# A minibinder interface on a Pseudomonas DUF1652 protein

The target was a DUF1652 domain-containing protein from Pseudomonas. Its binding site was largely helical, with hydrophobic side chains bordered by charged ones.

Target sequence: MEIPYPLFKELVEDEFQGMSCHCALNQDRTATLAFRLNDPKRTAYEIPAIDFASASYWDLSLLIIDLRNHLEAVEAHASLRLSA

Starting minibinder, 93 residues: MTIREELHQQFDMLLAALQGIASNPDKVSLRGLRKSLKRIRKAFRKTKKKMKLINPSESLQAVFEFVQGLLKASGEQFFKLVAYREAKGDFDN

The predicted pose of the binder on its target:
Amino acid sequence: MEIPYPLFKELVEDEFQGMSCHCALNQDRTATLAFRLNDPKRTAYEIPAIDFASASYWDLSLLIIDLRNHLEAVEAHASLRLSA
Amino acid sequence: MTIREELHQQFDMLLAALQGIASNPDKVSLRGLRKSLKRIRKAFRKTKKKMKLINPSESLQAVFEFVQGLLKASGEQFFKLVAYREAKGDFDN
């Protein structure tokens, strides 16, 4: 089973809509996600080389959950450093 | 709500259920999970009926098939969770 790129792009951009997520397809057919973090400076952040195509539906959902948790942690650290 | 919006909402509800199974398998409410999955399946069946009344685009069909597959996978994971919790309850013997 393969996840088509347009499907992956739609799901991820909708899920992270509040962070201005943009999904782009790389030449090696992995994806790069670009975000504007929800911190005072609106810090740009990028996650490269996501291998979406070989994922099961379950694995893709876990990936999105892990992305949420990771981005929350990155935002928290960015905001804490700026406030300090 | 559009059919596409319904499918995205069902996906969000499935993600919440999945996180409960993955993050807290020993304590997550089995009754709460069963109720949530039942509600999502009911909503999906209504959306599926709407899909039969139109000629969906390729992209809409792909989102539909994704939610359908994730629903099946979530049911399988719930069954495994129930078996896991029952096996731990048998350790009192």

One stretch of the target supplied Leu7 and Leu11 beside an acidic patch of Glu10, Asp14 and Glu15. Another supplied the aromatic pair Tyr57 and Trp58, followed by Ser61, Ile64, Ile65 and Arg68. The binder faced this surface with its helices 1 and 3.

All structures were computed rather than measured, as was every judgment that a mutation strengthened, weakened or maintained binding. Each design was made from the best one so far, called the baseline, and compared with it.

## The contact faces of helices 1 and 3

The first design, H8K, ranked far lower than the start. The binder's His8, on helix 1, had hydrogen-bonded to the target's Glu10 and Asp14 while resting against both and against Leu11. With lysine, the model could not place the binder reliably. A positive charge looks attractive beside acids, but a flexible chain probably could not reproduce the shape and hydrogen-bonding geometry of the histidine ring.

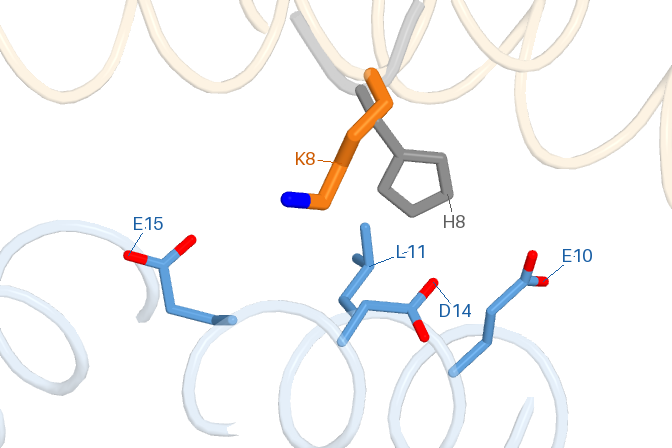
H8K is shown near target Glu10, Leu11, Asp14 and Glu15, with the old side chain in gray, the new one in orange and the target's residues in blue. Dashes in these pictures mark polar contacts in a single prediction; the discussion ignores those that don't recur across predictions.

With G69I, predicted affinity fell sharply. Gly69, on the binder's helix 3, had only grazed the target's Tyr57, and the variant had no dependable binding arrangement. Glycine lets a helix approach another surface closely, so a branched side chain may not have had room here.

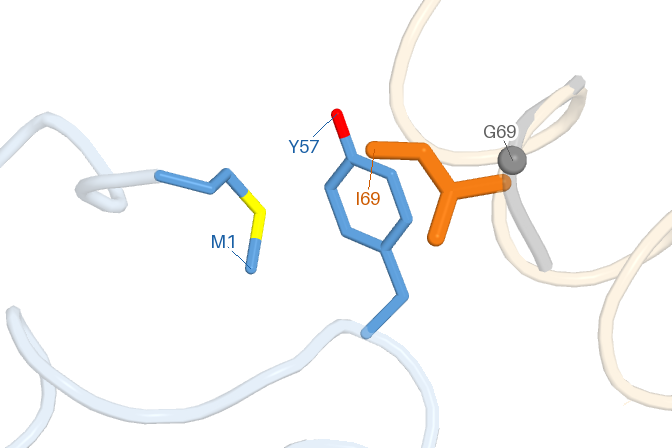
G69I is shown with target Met1 and Tyr57, with the variant laid onto the baseline's pose.

A62Y+V63S was much less likely to bind, by the model. Both helix 3 positions had faced the target's Leu7, Val63 packing against it and Ala62 just brushing it. The new complex was too uncertain to interpret. Serine may have given up a hydrophobic contact, or tyrosine may have crowded the site, but the two effects could not be separated.

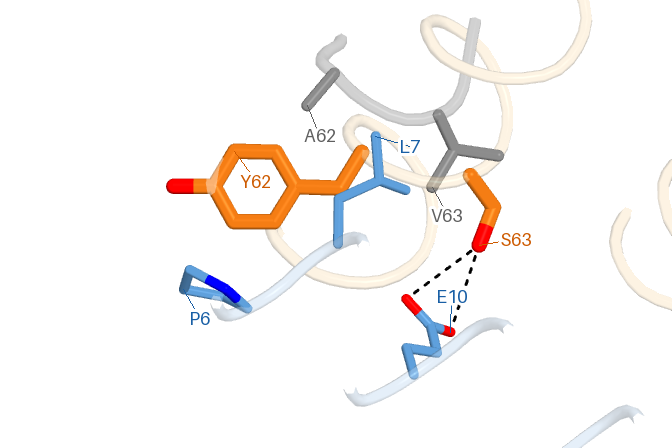
A62Y+V63S is shown beside target Pro6, Leu7 and Glu10.

L15Y was predicted to destabilize the complex severely. The binder's Leu15, on helix 1, had lain against the target's Ser61 and Ile65, whereas no trustworthy placement emerged with tyrosine. A longer, rigid ring with a polar tip was plausibly a poor match for a space that accommodated leucine.

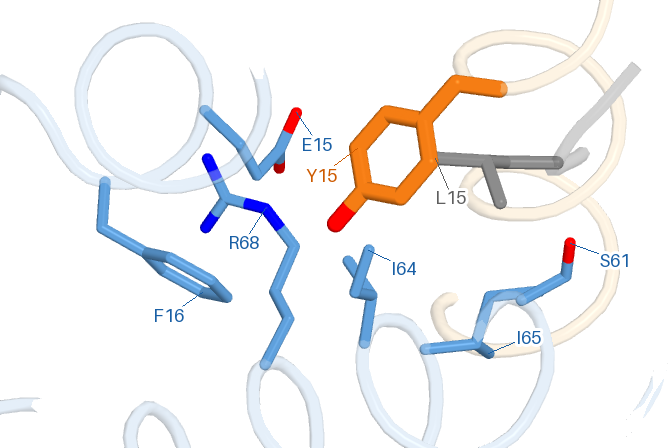
L15Y is shown among target Glu15, Phe16, Ser61, Ile64, Ile65 and Arg68.

Predicted affinity decreased steeply for L15H+Q77D. This design replaced both Leu15 and the binder's Gln77, which had leaned on the target's Trp58 from helix 3, and the docking became uncertain. Histidine, like tyrosine, put a ring with polar character in place of an aliphatic side chain. That offered a consistent explanation, although the short, charged aspartate could also have contributed.

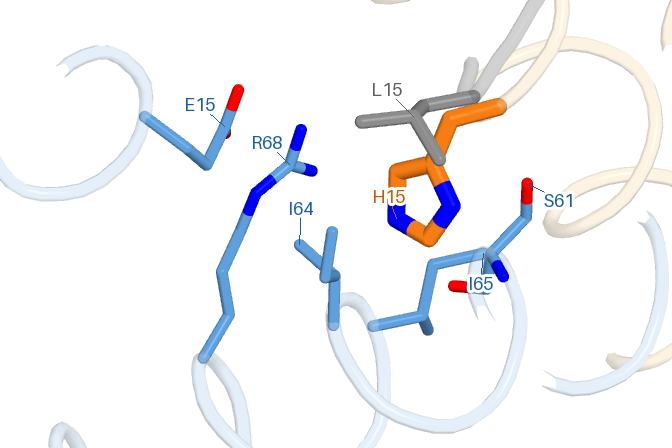
L15H is shown with target Glu15, Ser61, Ile64, Ile65 and Arg68, with the variant laid onto the baseline's pose.

## Helix 1 along the acidic patch

R4F ranked far below the baseline, which was still the starting design. The binder's Arg4 had lain along the target's Glu10 and formed a salt bridge with it. Phenylalanine offers bulk but cannot pair with a carboxylate, which may explain why the model no longer settled on a bound position.

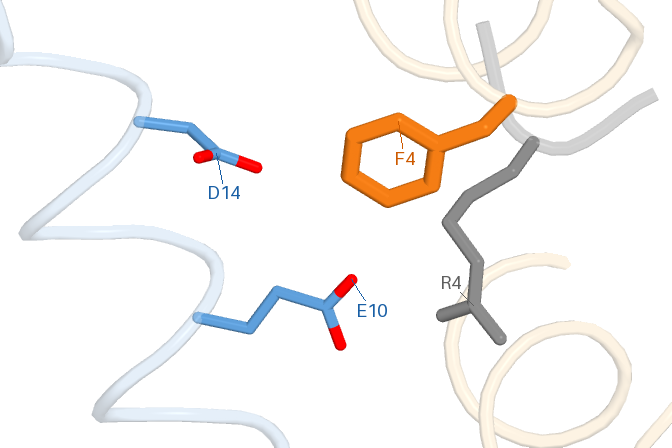
R4F is shown next to target Glu10 and Asp14.

The model judged F11E far less likely to bind. The binder's Phe11 had spanned the target's Leu11 and Ile64, linking both stretches of the site, and the glutamate variant gave no credible complex. The mutation probably removed central hydrophobic packing while forcing a charge into a greasy spot near the target's own acids.

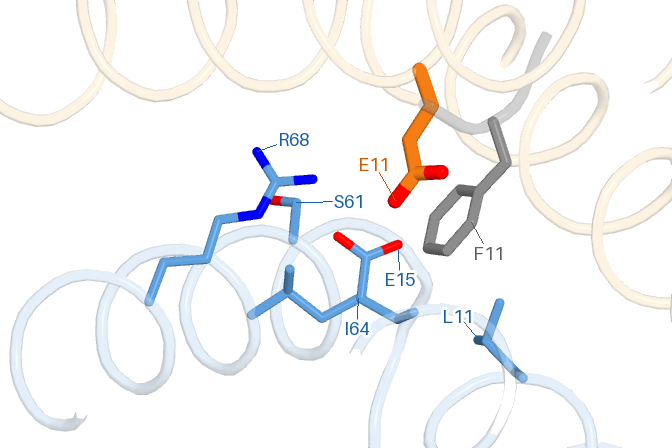
F11E is shown with target Leu11, Glu15, Ser61, Ile64 and Arg68.

For D12Y+Q19W, predicted affinity fell a long way. The binder's Asp12 had sat close to the like-charged target Glu15, and its Gln19 had rested on the target's Ile65. Removing a repulsion might have been expected to help, yet the binder's position became unreliable. One or both large aromatics may have been too bulky for this face.

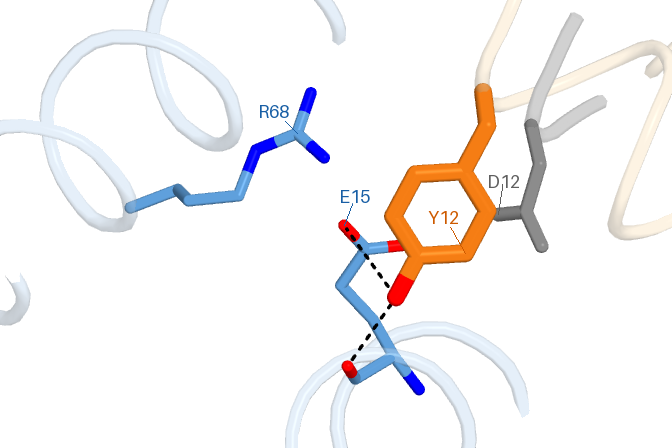
D12Y is shown near target Glu15 and Arg68.

## Helix 3 between the target's Leu7 and Trp58

V63I+L70K was predicted to destabilize the complex greatly. The binder's Val63 had contacted the target's Leu7, while its Leu70 had nestled against the target's Tyr57, Trp58 and Ser61. No new contacts could be read with confidence. Valine to isoleucine is a mild change, so burying lysine's charge was the likelier cause, though neither mutation was tested alone.

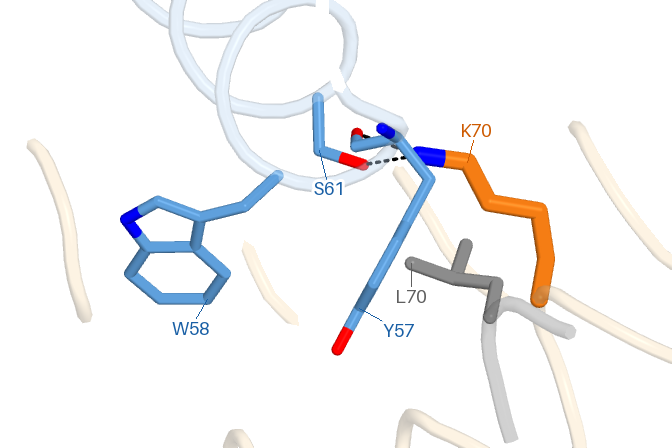
L70K is shown against target Tyr57, Trp58 and Ser61.

With A73E, predicted affinity rose, and this design became the baseline. The binder's Ala73 had scarcely reached the target's Trp58. Glutamate packed against that residue and hydrogen-bonded to its backbone. Backbone NH groups near the start of a helix often lack partners, and a carboxylate suits them well, so Glu73 probably helped through both its reach and its chemistry.

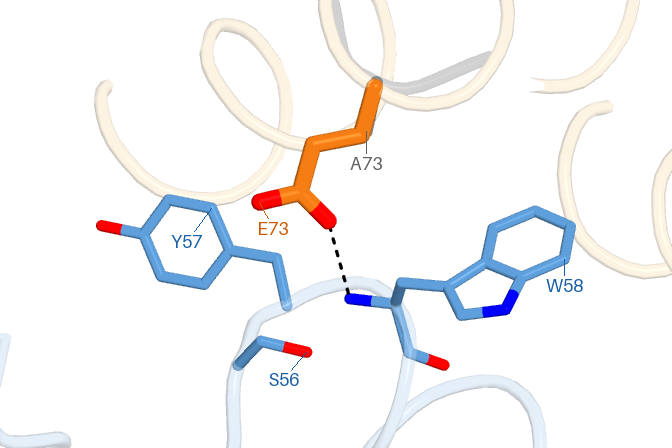
A73E is shown with target Ser56, Tyr57 and Trp58.

V63L, added on top of A73E, ranked far higher and was carried forward. The binder's residue 63 packed against the target's Leu7 both before and after. The only new feature elsewhere was an apparently unfavorable approach of binder Asp12 to target Asp14, so the contacts alone did not explain the gain. Leucine reaches farther than valine and is more comfortable in a helix, and either property may have improved the fit.

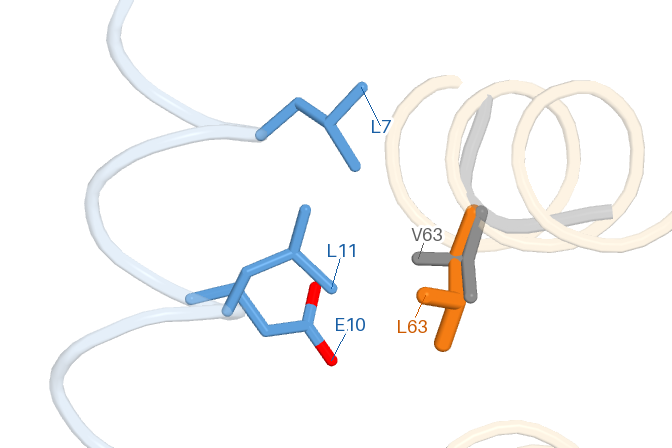
V63L is shown beside target Leu7, Glu10 and Leu11.

Predicted affinity decreased with L70W, so leucine stayed. In this baseline, the binder's Leu70 touched the target's Trp58 and Ser61. Tryptophan lay against Tyr57 and Trp58 and hydrogen-bonded to Ser61, and binder Ala22 also came to touch Trp58. However, binder Glu73 shifted its packing from Trp58 to Tyr57, and binder Gln19 lost a hydrogen bond it had been making to target Arg68. The large ring seemed to make its own contacts at the expense of the surrounding fit.

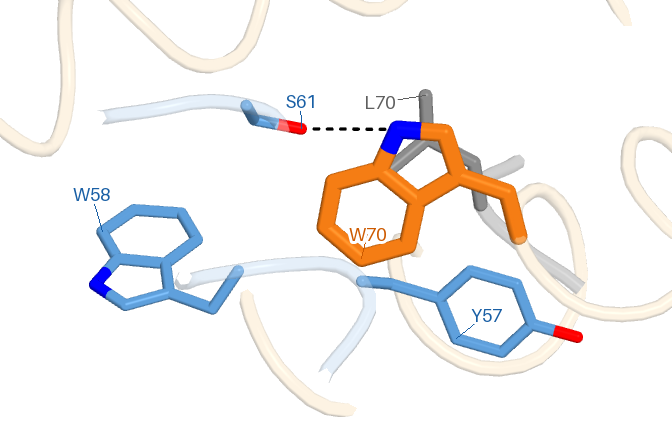
L70W is shown with target Tyr57, Trp58 and Ser61.

E65D left predicted affinity about the same and was not kept. Either acid at binder position 65 only skimmed the target's Tyr57, which suggested that its length mattered little. The hydrogen bond from binder Gln19 to target Arg68 disappeared here too, so that loss alone was unlikely to explain the L70W result.

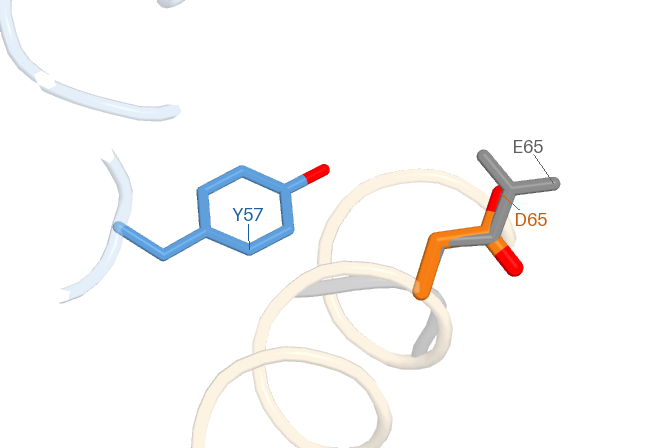
E65D is shown next to target Tyr57.

## Polar contacts and the edges of the interface

L18N+Q19E was predicted to stabilize the complex and became the new baseline. On helix 1, Asn18 preserved the contact that Leu18 had made with the target's Trp58 and added a hydrogen bond to its Ser61. Glu19 stayed against the target's Ile65 and replaced glutamine's hydrogen bond to Arg68 with a salt bridge.

Elsewhere, binder Leu15 reached target Ile64, and binder Glu73 gained packing against target Tyr57 and a hydrogen bond to its backbone. Both mutations paired a polar group with a suitable partner while retaining packing, so either or both could have supplied the gain.

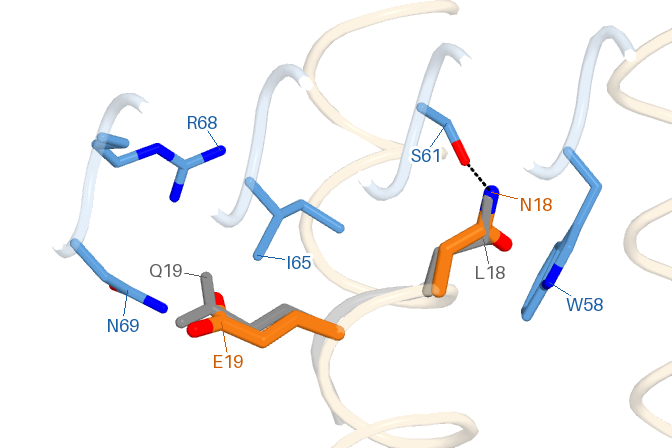
L18N+Q19E is shown with target Trp58, Ser61, Ile65, Arg68 and Asn69.

Q77F ranked about level with the baseline, and glutamine was retained. Both side chains at binder position 77 rested on the target's Trp58. Binder Asp12 moved away from target Asp14, but binder Glu73 lost its hydrogen bond to the backbone of target Tyr57. These shifts may have offset each other, and placing an aromatic beside the tryptophan brought no evident advantage.

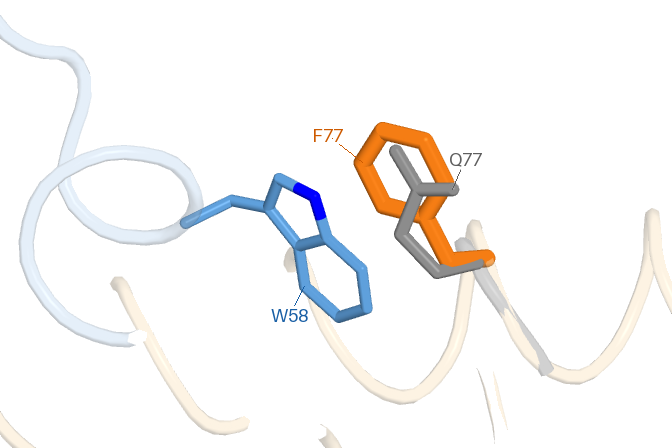
Q77F is shown against target Trp58.

Predicted affinity was essentially unchanged by G20K+P56A, which was not adopted. The binder's Gly20 lay in helix 1 and its Pro56 in a loop, and neither position made lasting contact with the target before or after. Being outside the interface probably explained their tolerance.

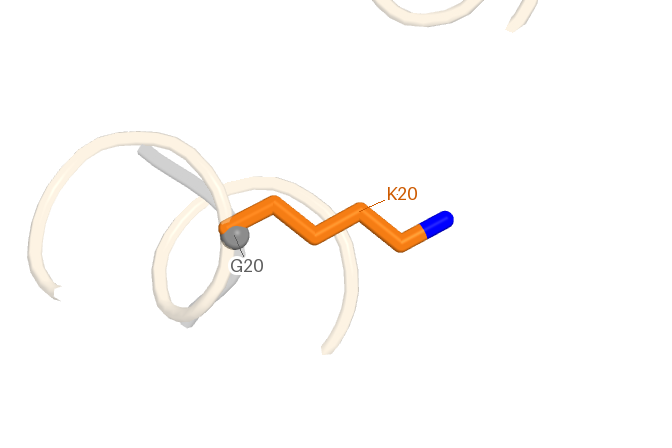
G20K is shown with no target residue close enough to be drawn.

H8N+Q77V was far less likely to bind, by the model, and the baseline stood. Binder Val77 still touched the target's Trp58, but Asn8 lost histidine's packing and hydrogen bonds with the target's Glu10 and Asp14. Binder Phe11 also parted from target Leu11, and binder Leu15 from target Ile64.

A new hydrogen bond from binder Ser59 to target Glu10, packing of binder Ala62 on target Leu7, and separation of binder Asp12 from target Asp14 did not compensate. Together with H8K, this pointed to the loss of histidine as the main cause, although a cost from valine could not be excluded.

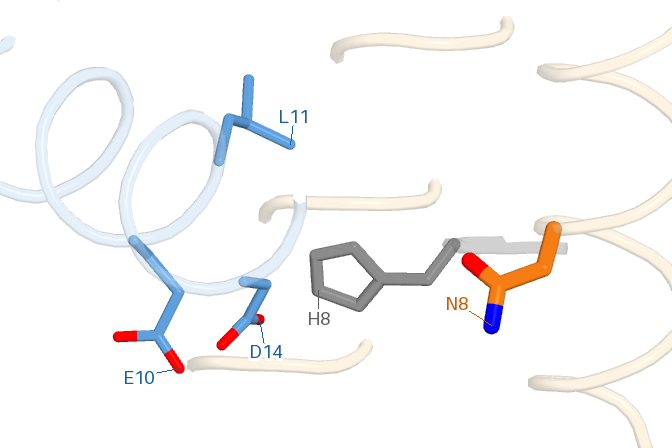
H8N is shown with target Glu10, Leu11 and Asp14.

## The whole interface

The best design overall was A73E+V63L+L18N+Q19E. It ranked far higher than the start, and its interface was predicted with confidence.

Final sequence: MTIREELHQQFDMLLAANEGIASNPDKVSLRGLRKSLKRIRKAFRKTKKKMKLINPSESLQALFEFVQGLLKESGEQFFKLVAYREAKGDFDN

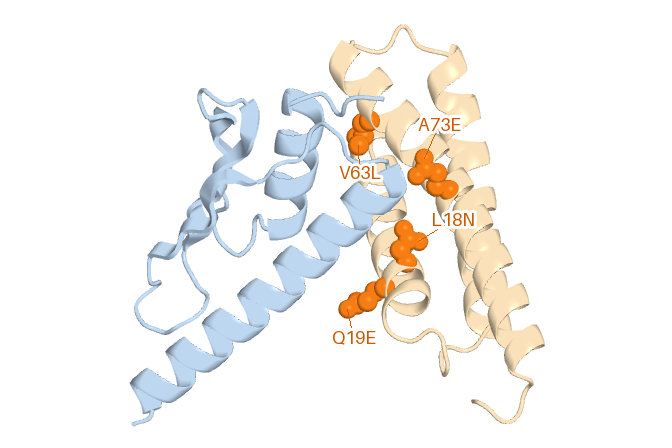
The whole final complex is shown with the target in pale blue, the binder in pale orange and the side chains that differ from the start as orange spheres.

Against this target, the predictions favored a hydrophobic center of well-matched side chains. On the binder, that meant phenylalanine at 11 across the target's Leu11 and Ile64, leucine at 15 against Ser61, Ile64 and Ile65, and leucine at 70 beside Tyr57 and Ser61. Leucine at 63, facing the target's Leu7, gave the largest predicted gain. Binder Phe66 contacted target Leu7, Leu11, Tyr57 and Leu60, but it was never varied.

Around that center, the predictions favored polar groups that reached specific partners: binder Arg4 and His8 at the acidic patch, and binder Glu73 at the backbone of target Tyr57 and Trp58. Binder Asn18 and Glu19 were favored as a pair, facing target Ser61 and Arg68 respectively. Binder positions 20, 56 and 65 tolerated the mutations tried, and position 77 accepted phenylalanine.

The predictions argued against giving up the binder's Arg4 or His8, putting a charge at 11 or probably at 70, and adding bulk at 15, 69 or 70. They favored new polar contacts that left the central hydrophobic packing in place.